The starting design was a nanobody modelled against a strand-rich patch of the bacterial acyl-coenzyme A thioesterase THEM4.

Target sequence: MSMHLDFYADLTGTVYAEFITNPYLQGYKGILHGGVTCALLDSAMTHCLFNLQIEGVTGEMNIKFIKPVPINSKIILKAALEKKYDPLYIIKSELYIEEILYASASAKFMRT

Starting nanobody: EVQLVESGGGLVQAGGSLRLSCVASGITLGNEALAWYRQPPGNERDWVATIWNRFTKYADSVKGRFTVSRDNAKNTLYLQMNSLEPEDTATYYCWDYDEEIWGQGTLVTVSS

The predicted pose of the binder on its target:
């Protein structure tokens, strides 16, 4: 199983990626495994931090599972810096299908 | 109502030590990210130290001399300040990253 994501960033530092959920990633029938949703959201937040050229460690991630994420669906991942209080950074990430929010996460990162 | 109250400041000779306390009320400190800042006379507030979970980070000017810690049972953040220098003279503030609030400050004066 591979979750190779190609992220791109806009001028504000917000990062985006597309991903197509496949049946090998399901937990319950037809539904993306919750752990995969967490990994996608975390990957987006980590990449956002990387694009800001900040090395950091996550101390806490809060995830909200809003709607079950179906397999065989094109999702959009979005992550952005919410607050900057060097050495602490707050990053937010979101998972969309057709502009509808399905999951979100917020995490604190401490610059090493 | 969340409040932070600093104490422990005073006059100390260079080379001496002080321990500052910041007592929180209206909030349980368990998972809070917390910091010490200081404002030297006539200057802007400078970051001193941050603690979050097990992670600690210090400004270069205080590394090896200052230690941030907390006691969740007493709902208190501490700053142990050793080997004090006149340049450490400032009003010291605690900061809660989650609530985005400051304490009222405690004055530390280091005489030569």
């Amino acid at each position: 199983m591979s979750m190779h994501l190609d992220f791109y960033a806009d001028l504000t530092g917000t990062v985006y990626a597309e991903f197509i959920t496949n049946p090998y990633l399901q937990g319950y029938k037809g539904i993306l495994h919750g752990g995969v949703t967490c990994a996608l959201l975390d990957s987006a937040m980590t990449h956002c931090l990387f694009n800001l050229q900040i090395e950091g460690v996550t101390g806490e991630m809060n995830i909200k599972f809003i709607k079950p994420v179906p397999i065989n669906s094109k999702i959009i991942l979005k992550a952005a810096l919410e607050k900057k209080y060097d050495p602490l950074y707050i990053i937010k990430s979101e998972l969309y299908i057709e502009e509808i929010l399905y999951a979100s996460a917020s995490a604190k990162f401490m610059r090493t | 109502e969340v409040q932070l109250v600093e104490s422990g400041g005073g006059l100390v000779q260079a080379g001496g030590s002080l321990r500052l306390s910041c007592v929180a009320s209206g909030i349980t400190l368990g998972n809070e990210a917390l910091a010490w800042y200081r404002q030297p006379p006539g200057n802007e507030r400078d970051w001193v130290a941050t603690i979050w979970n097990r992670f600690t980070k210090y400004a270069d000017s205080v590394k090896g001399r200052f230690t941030v810690s907390r006691d969740n049972a007493k709902n208190t953040l501490y700053l142990q300040m050793n080997s004090l220098e006149p340049e450490d003279t400032a009003t010291y503030y605690c900061w809660d990253y989650d609530e985005e609030i400051w304490g009222q400050g405690t004055l530390v004066t280091v005489s030569s």

Numbering runs sequentially along each chain rather than by an antibody scheme. All structures and outcomes here are computer predictions, not measurements.

In CDR2, the binder's W52 lay across target G59, E60, L88 and K108 to M110, while F55 touched target V57 and M110. Binder W47, T50 and K57 met the target's loop residue P87, and CDR1's A33 touched target L88 and K108. In CDR3, W95 and Y97 rested on target Y85, and D98 and E100 formed salt bridges with target K108 and K83 respectively. Each trial was made on the best design so far, the baseline.

## Trial 1

Y97A with E100D, both in CDR3, ranked worse. Y97 had covered target Y85 and L88, while E100 had paired with target K83 and hydrogen-bonded to Y85. The variant had no reliable pose, and either the missing ring or the shorter acid could have been responsible.

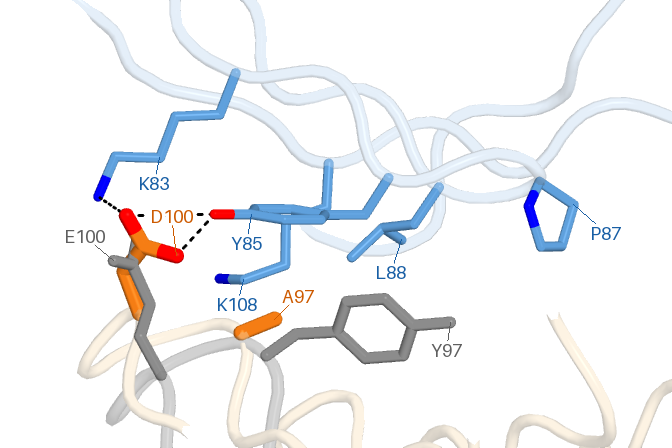
Y97A and E100D near target K83, Y85, L88 and K108, with old side chains gray, new ones orange and target residues blue. Each close-up shows one of several predicted models, with close polar atoms joined by dashes; the text counts only contacts that most of the models share.

## Trial 2

G30S in CDR1 and F55W in CDR2 gave a predicted gain and became the baseline. Position 30 made no lasting target contact either way. The larger ring at 55 kept target V57 and M110 and added G59, while binder K57 gained contact with M110 and a hydrogen bond to the target's R111 backbone. Broader coverage may have helped, but neither substitution was tested alone.

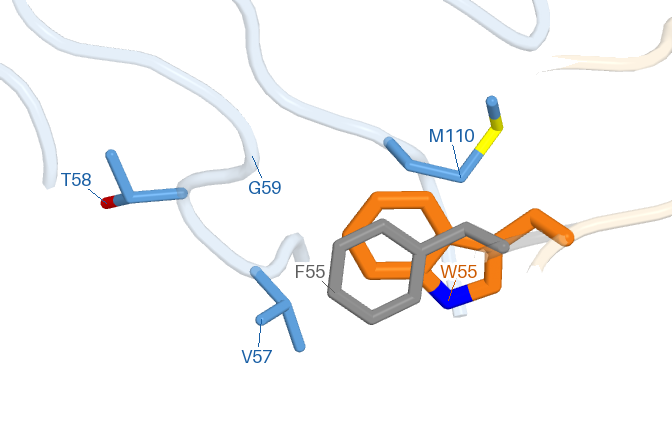
F55W beside target V57, G59 and M110.

## Trial 3

R54G and K57W in CDR2 ranked far worse. R54 had only grazed target V57, whereas K57 had lain against target P87 and M110 and bonded to the R111 backbone. No dependable pose emerged. Tryptophan may have been too bulky there, or glycine may have loosened the loop.

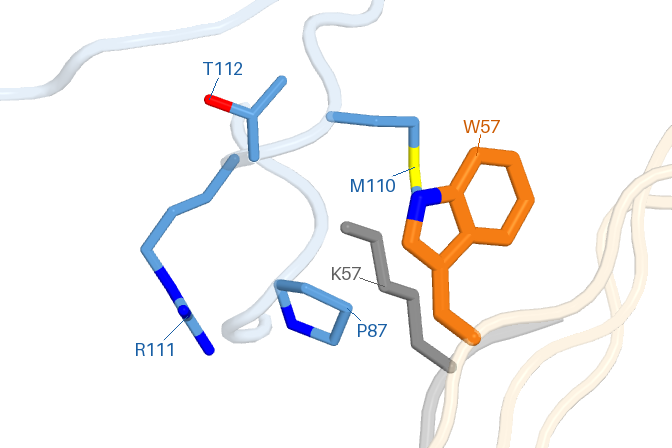
K57W beside target P87, M110 and R111.

## Trial 4

D98M alone caused a large predicted loss. The aspartate had formed a salt bridge with target K108, which uncharged methionine cannot do. The variant could not be placed confidently, suggesting that this charge pair helped anchor CDR3.

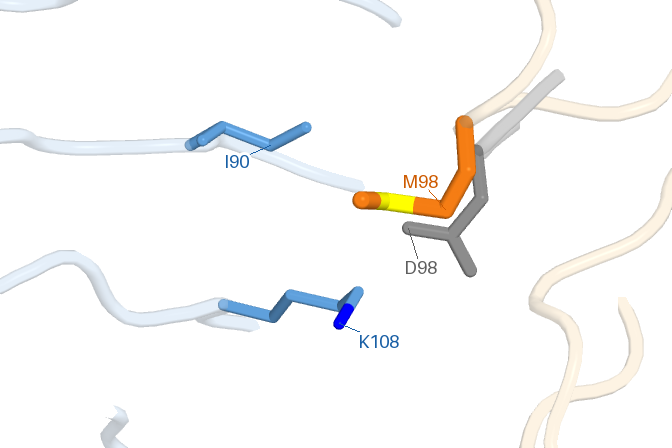
D98M near target I90 and K108.

## Trial 5

Y97N was predicted to be strongly deleterious, and left the pose uncertain. A small polar amide was probably a poor replacement for the broad ring that had covered target Y85 and L88.

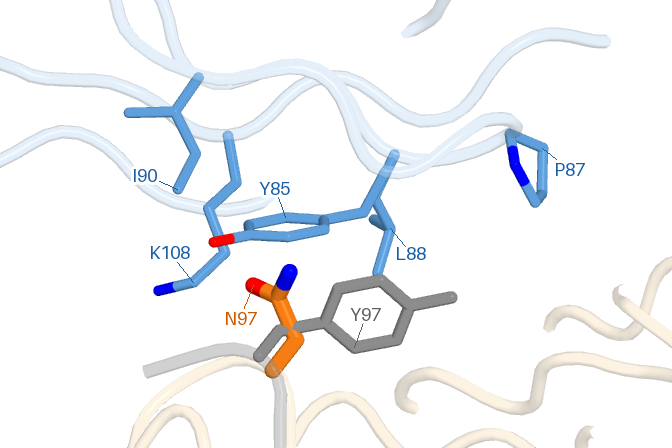
Y97N near target Y85, P87 and L88.

## Trial 6

A33S in CDR1 with N53H in CDR2 ranked far worse. The original residues had only brushed target L88 and G59 respectively, yet the variant found no convincing pose. Such light contacts did not explain the size of the loss.

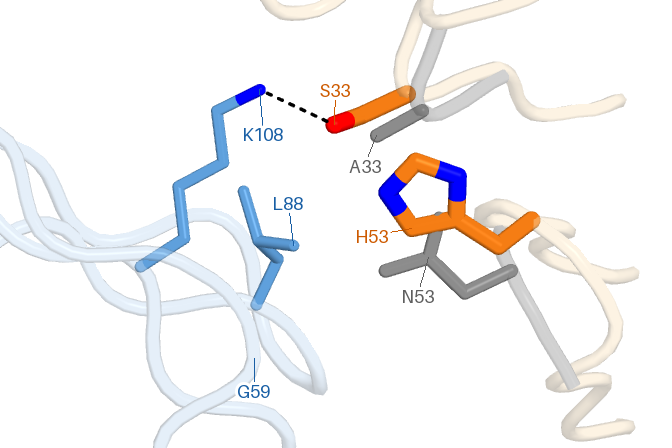
A33S and N53H near target G59, L88 and K108.

## Trial 7

W55L was predicted to be neutral, so the baseline kept tryptophan. Leucine held target V57 and M110 but gave up G59. Binder W52 lost target G59 and M110, and binder K57 lost its backbone hydrogen bond, while A33 and T50 gained contacts. These shifts may have cancelled out, and a ring at 55 appeared dispensable.

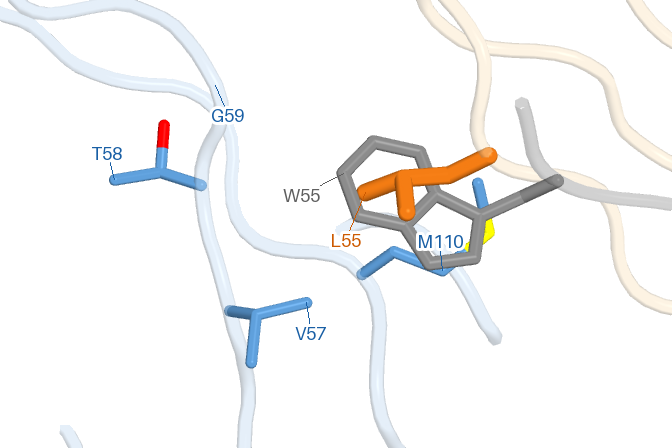
W55L beside target V57, G59 and M110.

## Trial 8

T50L in CDR2 together with Y97M was predicted to destabilize the complex greatly. T50 had sat against target P87, and Y97 against target Y85 and L88. With no trustworthy pose, crowding at 50 could not be separated from loss of the ring at 97.

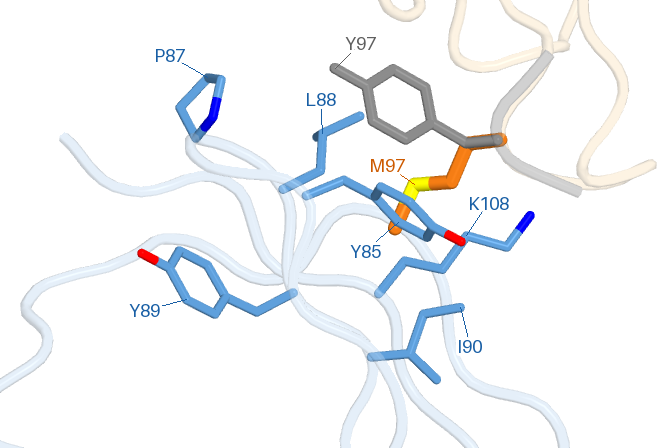
Y97M near target Y85, P87 and L88.

## Trial 9

W52L ranked better and was carried forward. Leucine retained target G59, L88, K108 and M110, letting go of E60. Binder A33 reached target K108 and T50 moved from target P87 to M110, although W55 lost target G59 and K57 lost its backbone hydrogen bond. A smaller hydrophobic side chain plausibly let its neighbours settle against the strands.

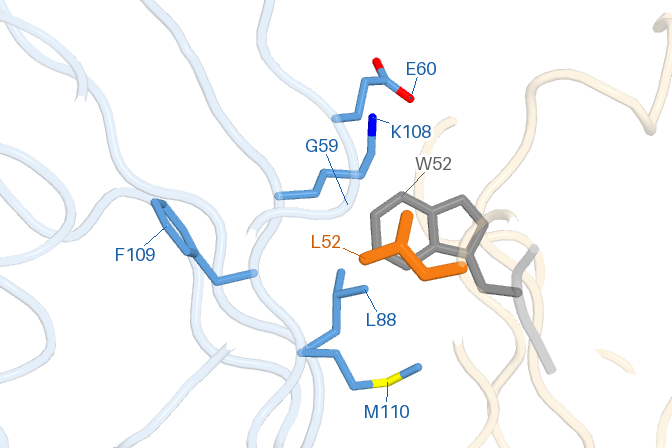
W52L among target G59, E60, L88, K108 and M110.

## Trial 10

L52V with E100D brought a large predicted loss and no well-defined pose. Both substitutions shortened a side chain while keeping its character. Valine may not have spanned target G59, L88, K108 and M110, or aspartate may have fallen short of target K83 and Y85.

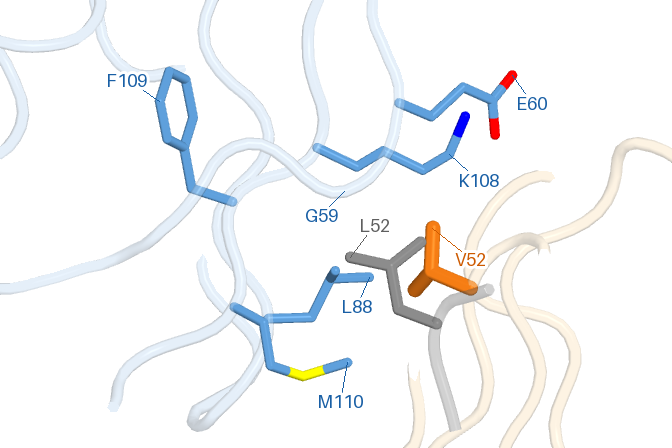
L52V among target G59, L88, K108 and M110.

## Trial 11

Y97F and D98E ranked far worse. Phenylalanine still lay on target Y85 and L88, and glutamate still paired with target K108. Elsewhere, binder T50 regained target P87 and binder K57 lost target M110. These small shifts hardly explained the result, though the tyrosine hydroxyl or the acid's length may have mattered.

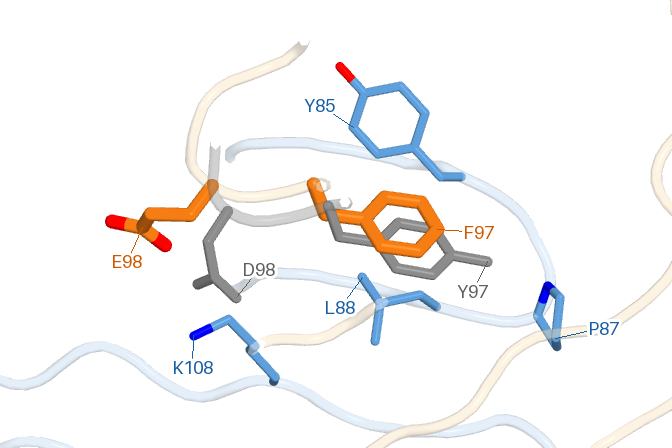
Y97F and D98E near target Y85, L88 and K108.

## Trial 12

Y97M paired with E100M was predicted to be deleterious. M97 touched more of the target than tyrosine had, adding K83, K84, Y89 and I90. M100 stayed against target K83 and Y85 but lacked the salt bridge and hydrogen bond. The extra nonpolar contact apparently did not make up for losing those bonds, the ring, or both.

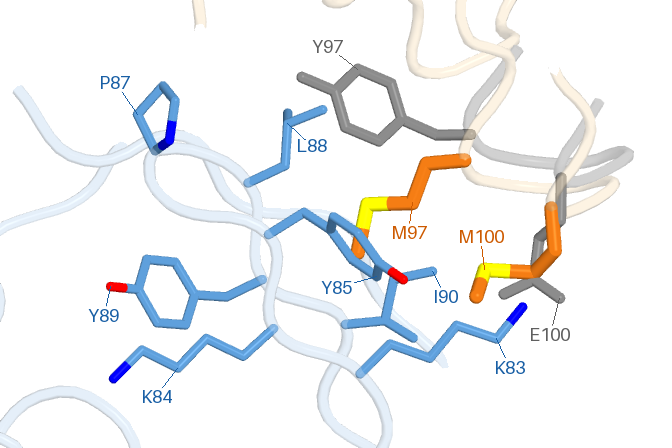
Y97M and E100M near target K83, Y85, L88 and I90.

## Trial 13

For A33Q with L52Q, the predicted loss was large and the pose unresolved. A33 and L52 had both pressed on target K108, with L52 also covering G59, L88 and M110. Long polar amides probably suited this snug, largely nonpolar area poorly.

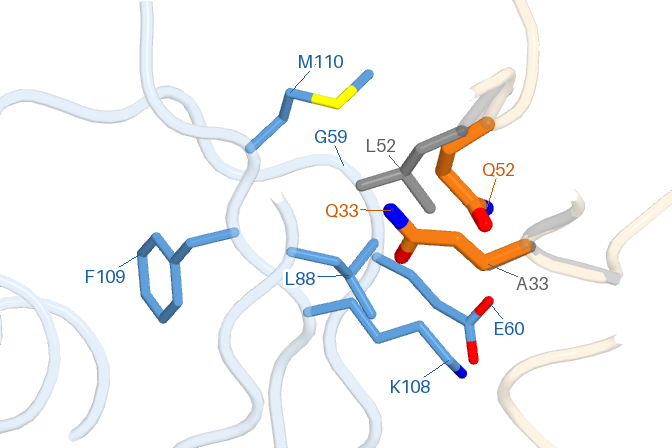
A33Q and L52Q, laid onto the earlier design's pose, near target G59, L88, K108 and M110.

## Trial 14

W55L and T56I in CDR2 were predicted to stabilize the complex and formed the new baseline. Tryptophan had by then been touching only target V57, whereas leucine reached M110 as well. Position 56 skimmed M110 before and after. Since W55L had been neutral beside W52, its effect may have depended on L52, or I56 may have contributed.

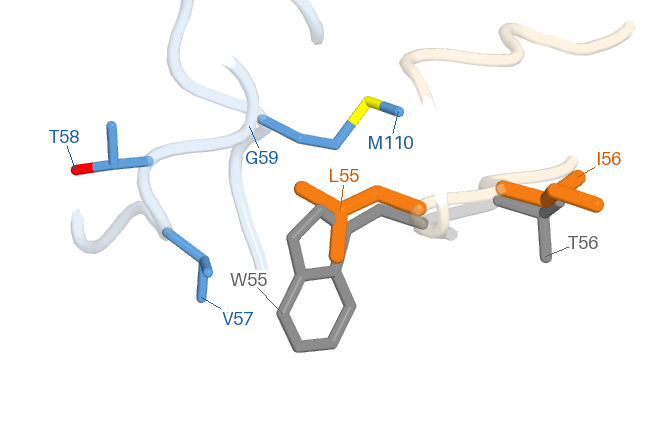
W55L and T56I beside target V57 and M110.

## Trial 15

A33V with T50N ranked far worse. V33 added target L88 and N50 added target P87, but binder L52 lost target L88 and binder W95 lost target Y85. The larger side chains may have displaced more useful packing.

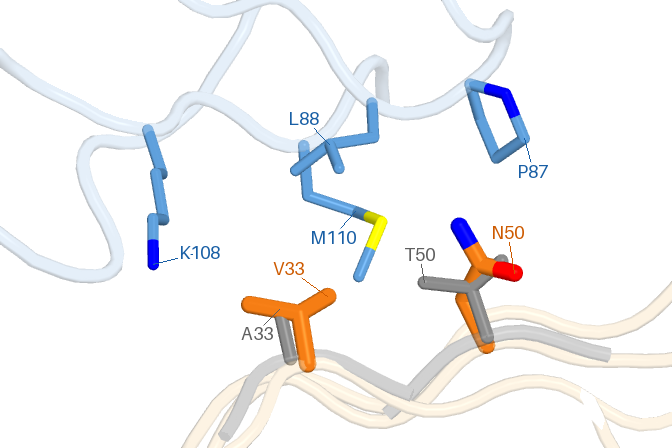
A33V and T50N near target P87, L88, K108 and M110.

## Trial 16

L29I in CDR1 with the reversion I56T was predicted to be neutral and was not kept. Position 29 had no persistent target contact, and threonine grazed target M110 as isoleucine had. This hinted that the gain in trial 14 owed more to L55.

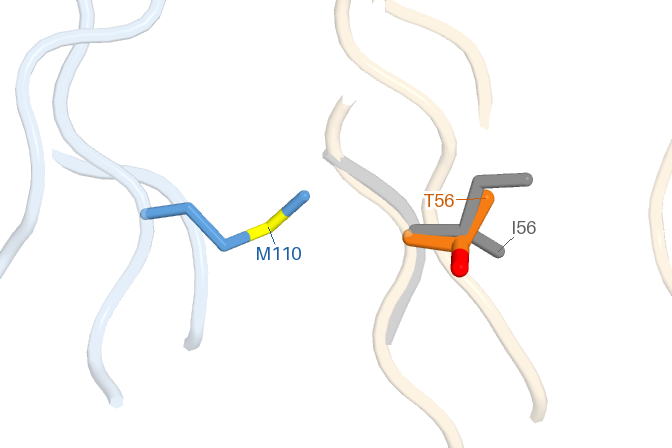
I56T near target M110.

## Trial 17

L29I with E99R in CDR3 left the ranking about the same, and the baseline stood. Neither position steadily engaged the target, which probably explained why even a charge reversal next to binder D98 was tolerated.

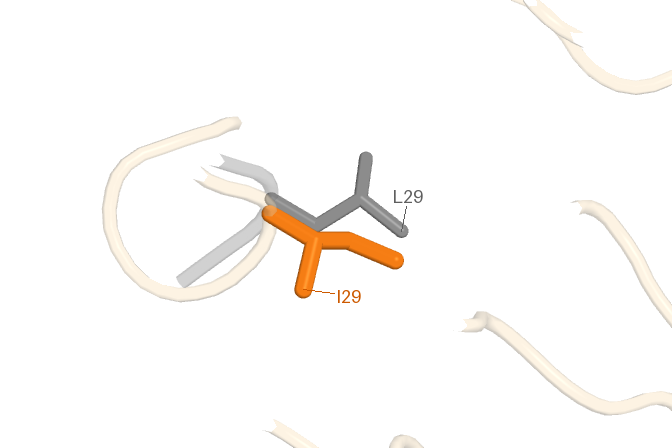
L29I, with no target residue close enough to draw.

## Trial 18

L29I and N31H, both in CDR1, made no appreciable predicted difference and were not adopted. Position 29 again made no stable contact, and histidine at 31 merely brushed target E60, as asparagine had.

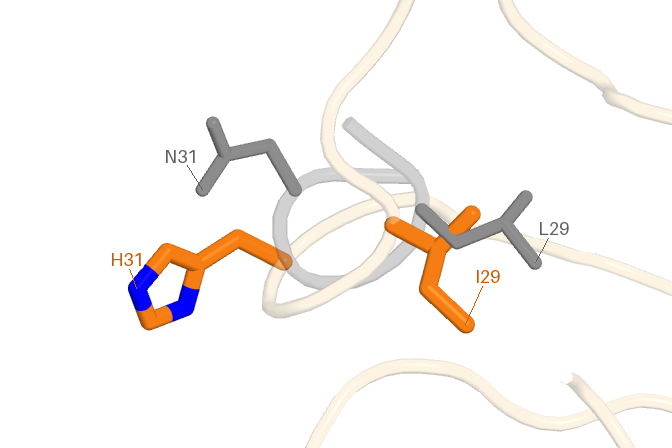
L29I and N31H, with no target residue close enough to draw.

## The resulting design

The best design came from trial 14 and differed from the start by G30S, W52L, F55L and T56I. It ranked far better than the starting nanobody, with a moderately confident predicted interface.

Final nanobody: EVQLVESGGGLVQAGGSLRLSCVASGITLSNEALAWYRQPPGNERDWVATILNRLIKYADSVKGRFTVSRDNAKNTLYLQMNSLEPEDTATYYCWDYDEEIWGQGTLVTVSS

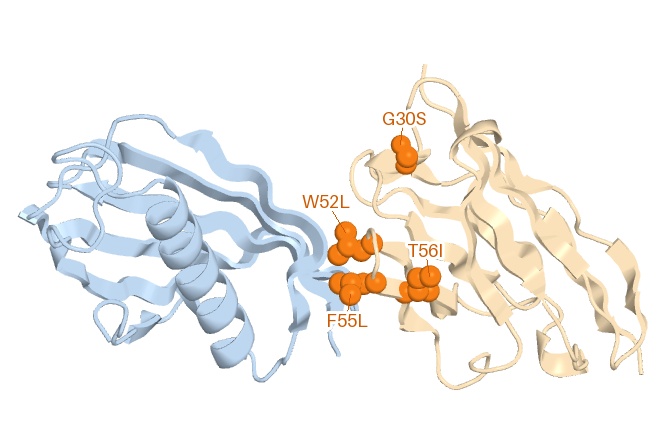
The whole final complex, with the target pale blue, the binder pale orange and side chains that differ from the start as orange spheres.

## What the target wants

The predictions favored medium-sized hydrophobic side chains in CDR2: leucine at 52 over target G59, L88, K108 and M110, and leucine at 55 over target V57 and M110. Around these, the best design kept small residues at 33 and 50, N53 hydrogen-bonded to the target's G59 backbone, and W47 and K57 against target P87.

In CDR3, they favored the original arrangement, with W95 on target Y85, tyrosine at 97 over target Y85 and L88, and the acids D98 and E100 facing target K108 and K83. Binder positions 29, 31, 56 and 99 tolerated the changes tried.

The clearest things to avoid were a small polar residue at 97 and loss of the charge at 98. Enlarging 33 or 50, putting valine or glutamine at 52, replacing K57 and altering the acids' lengths were also disfavored, though only in paired substitutions. Neither conservative chemistry nor added contacts guaranteed a predicted gain.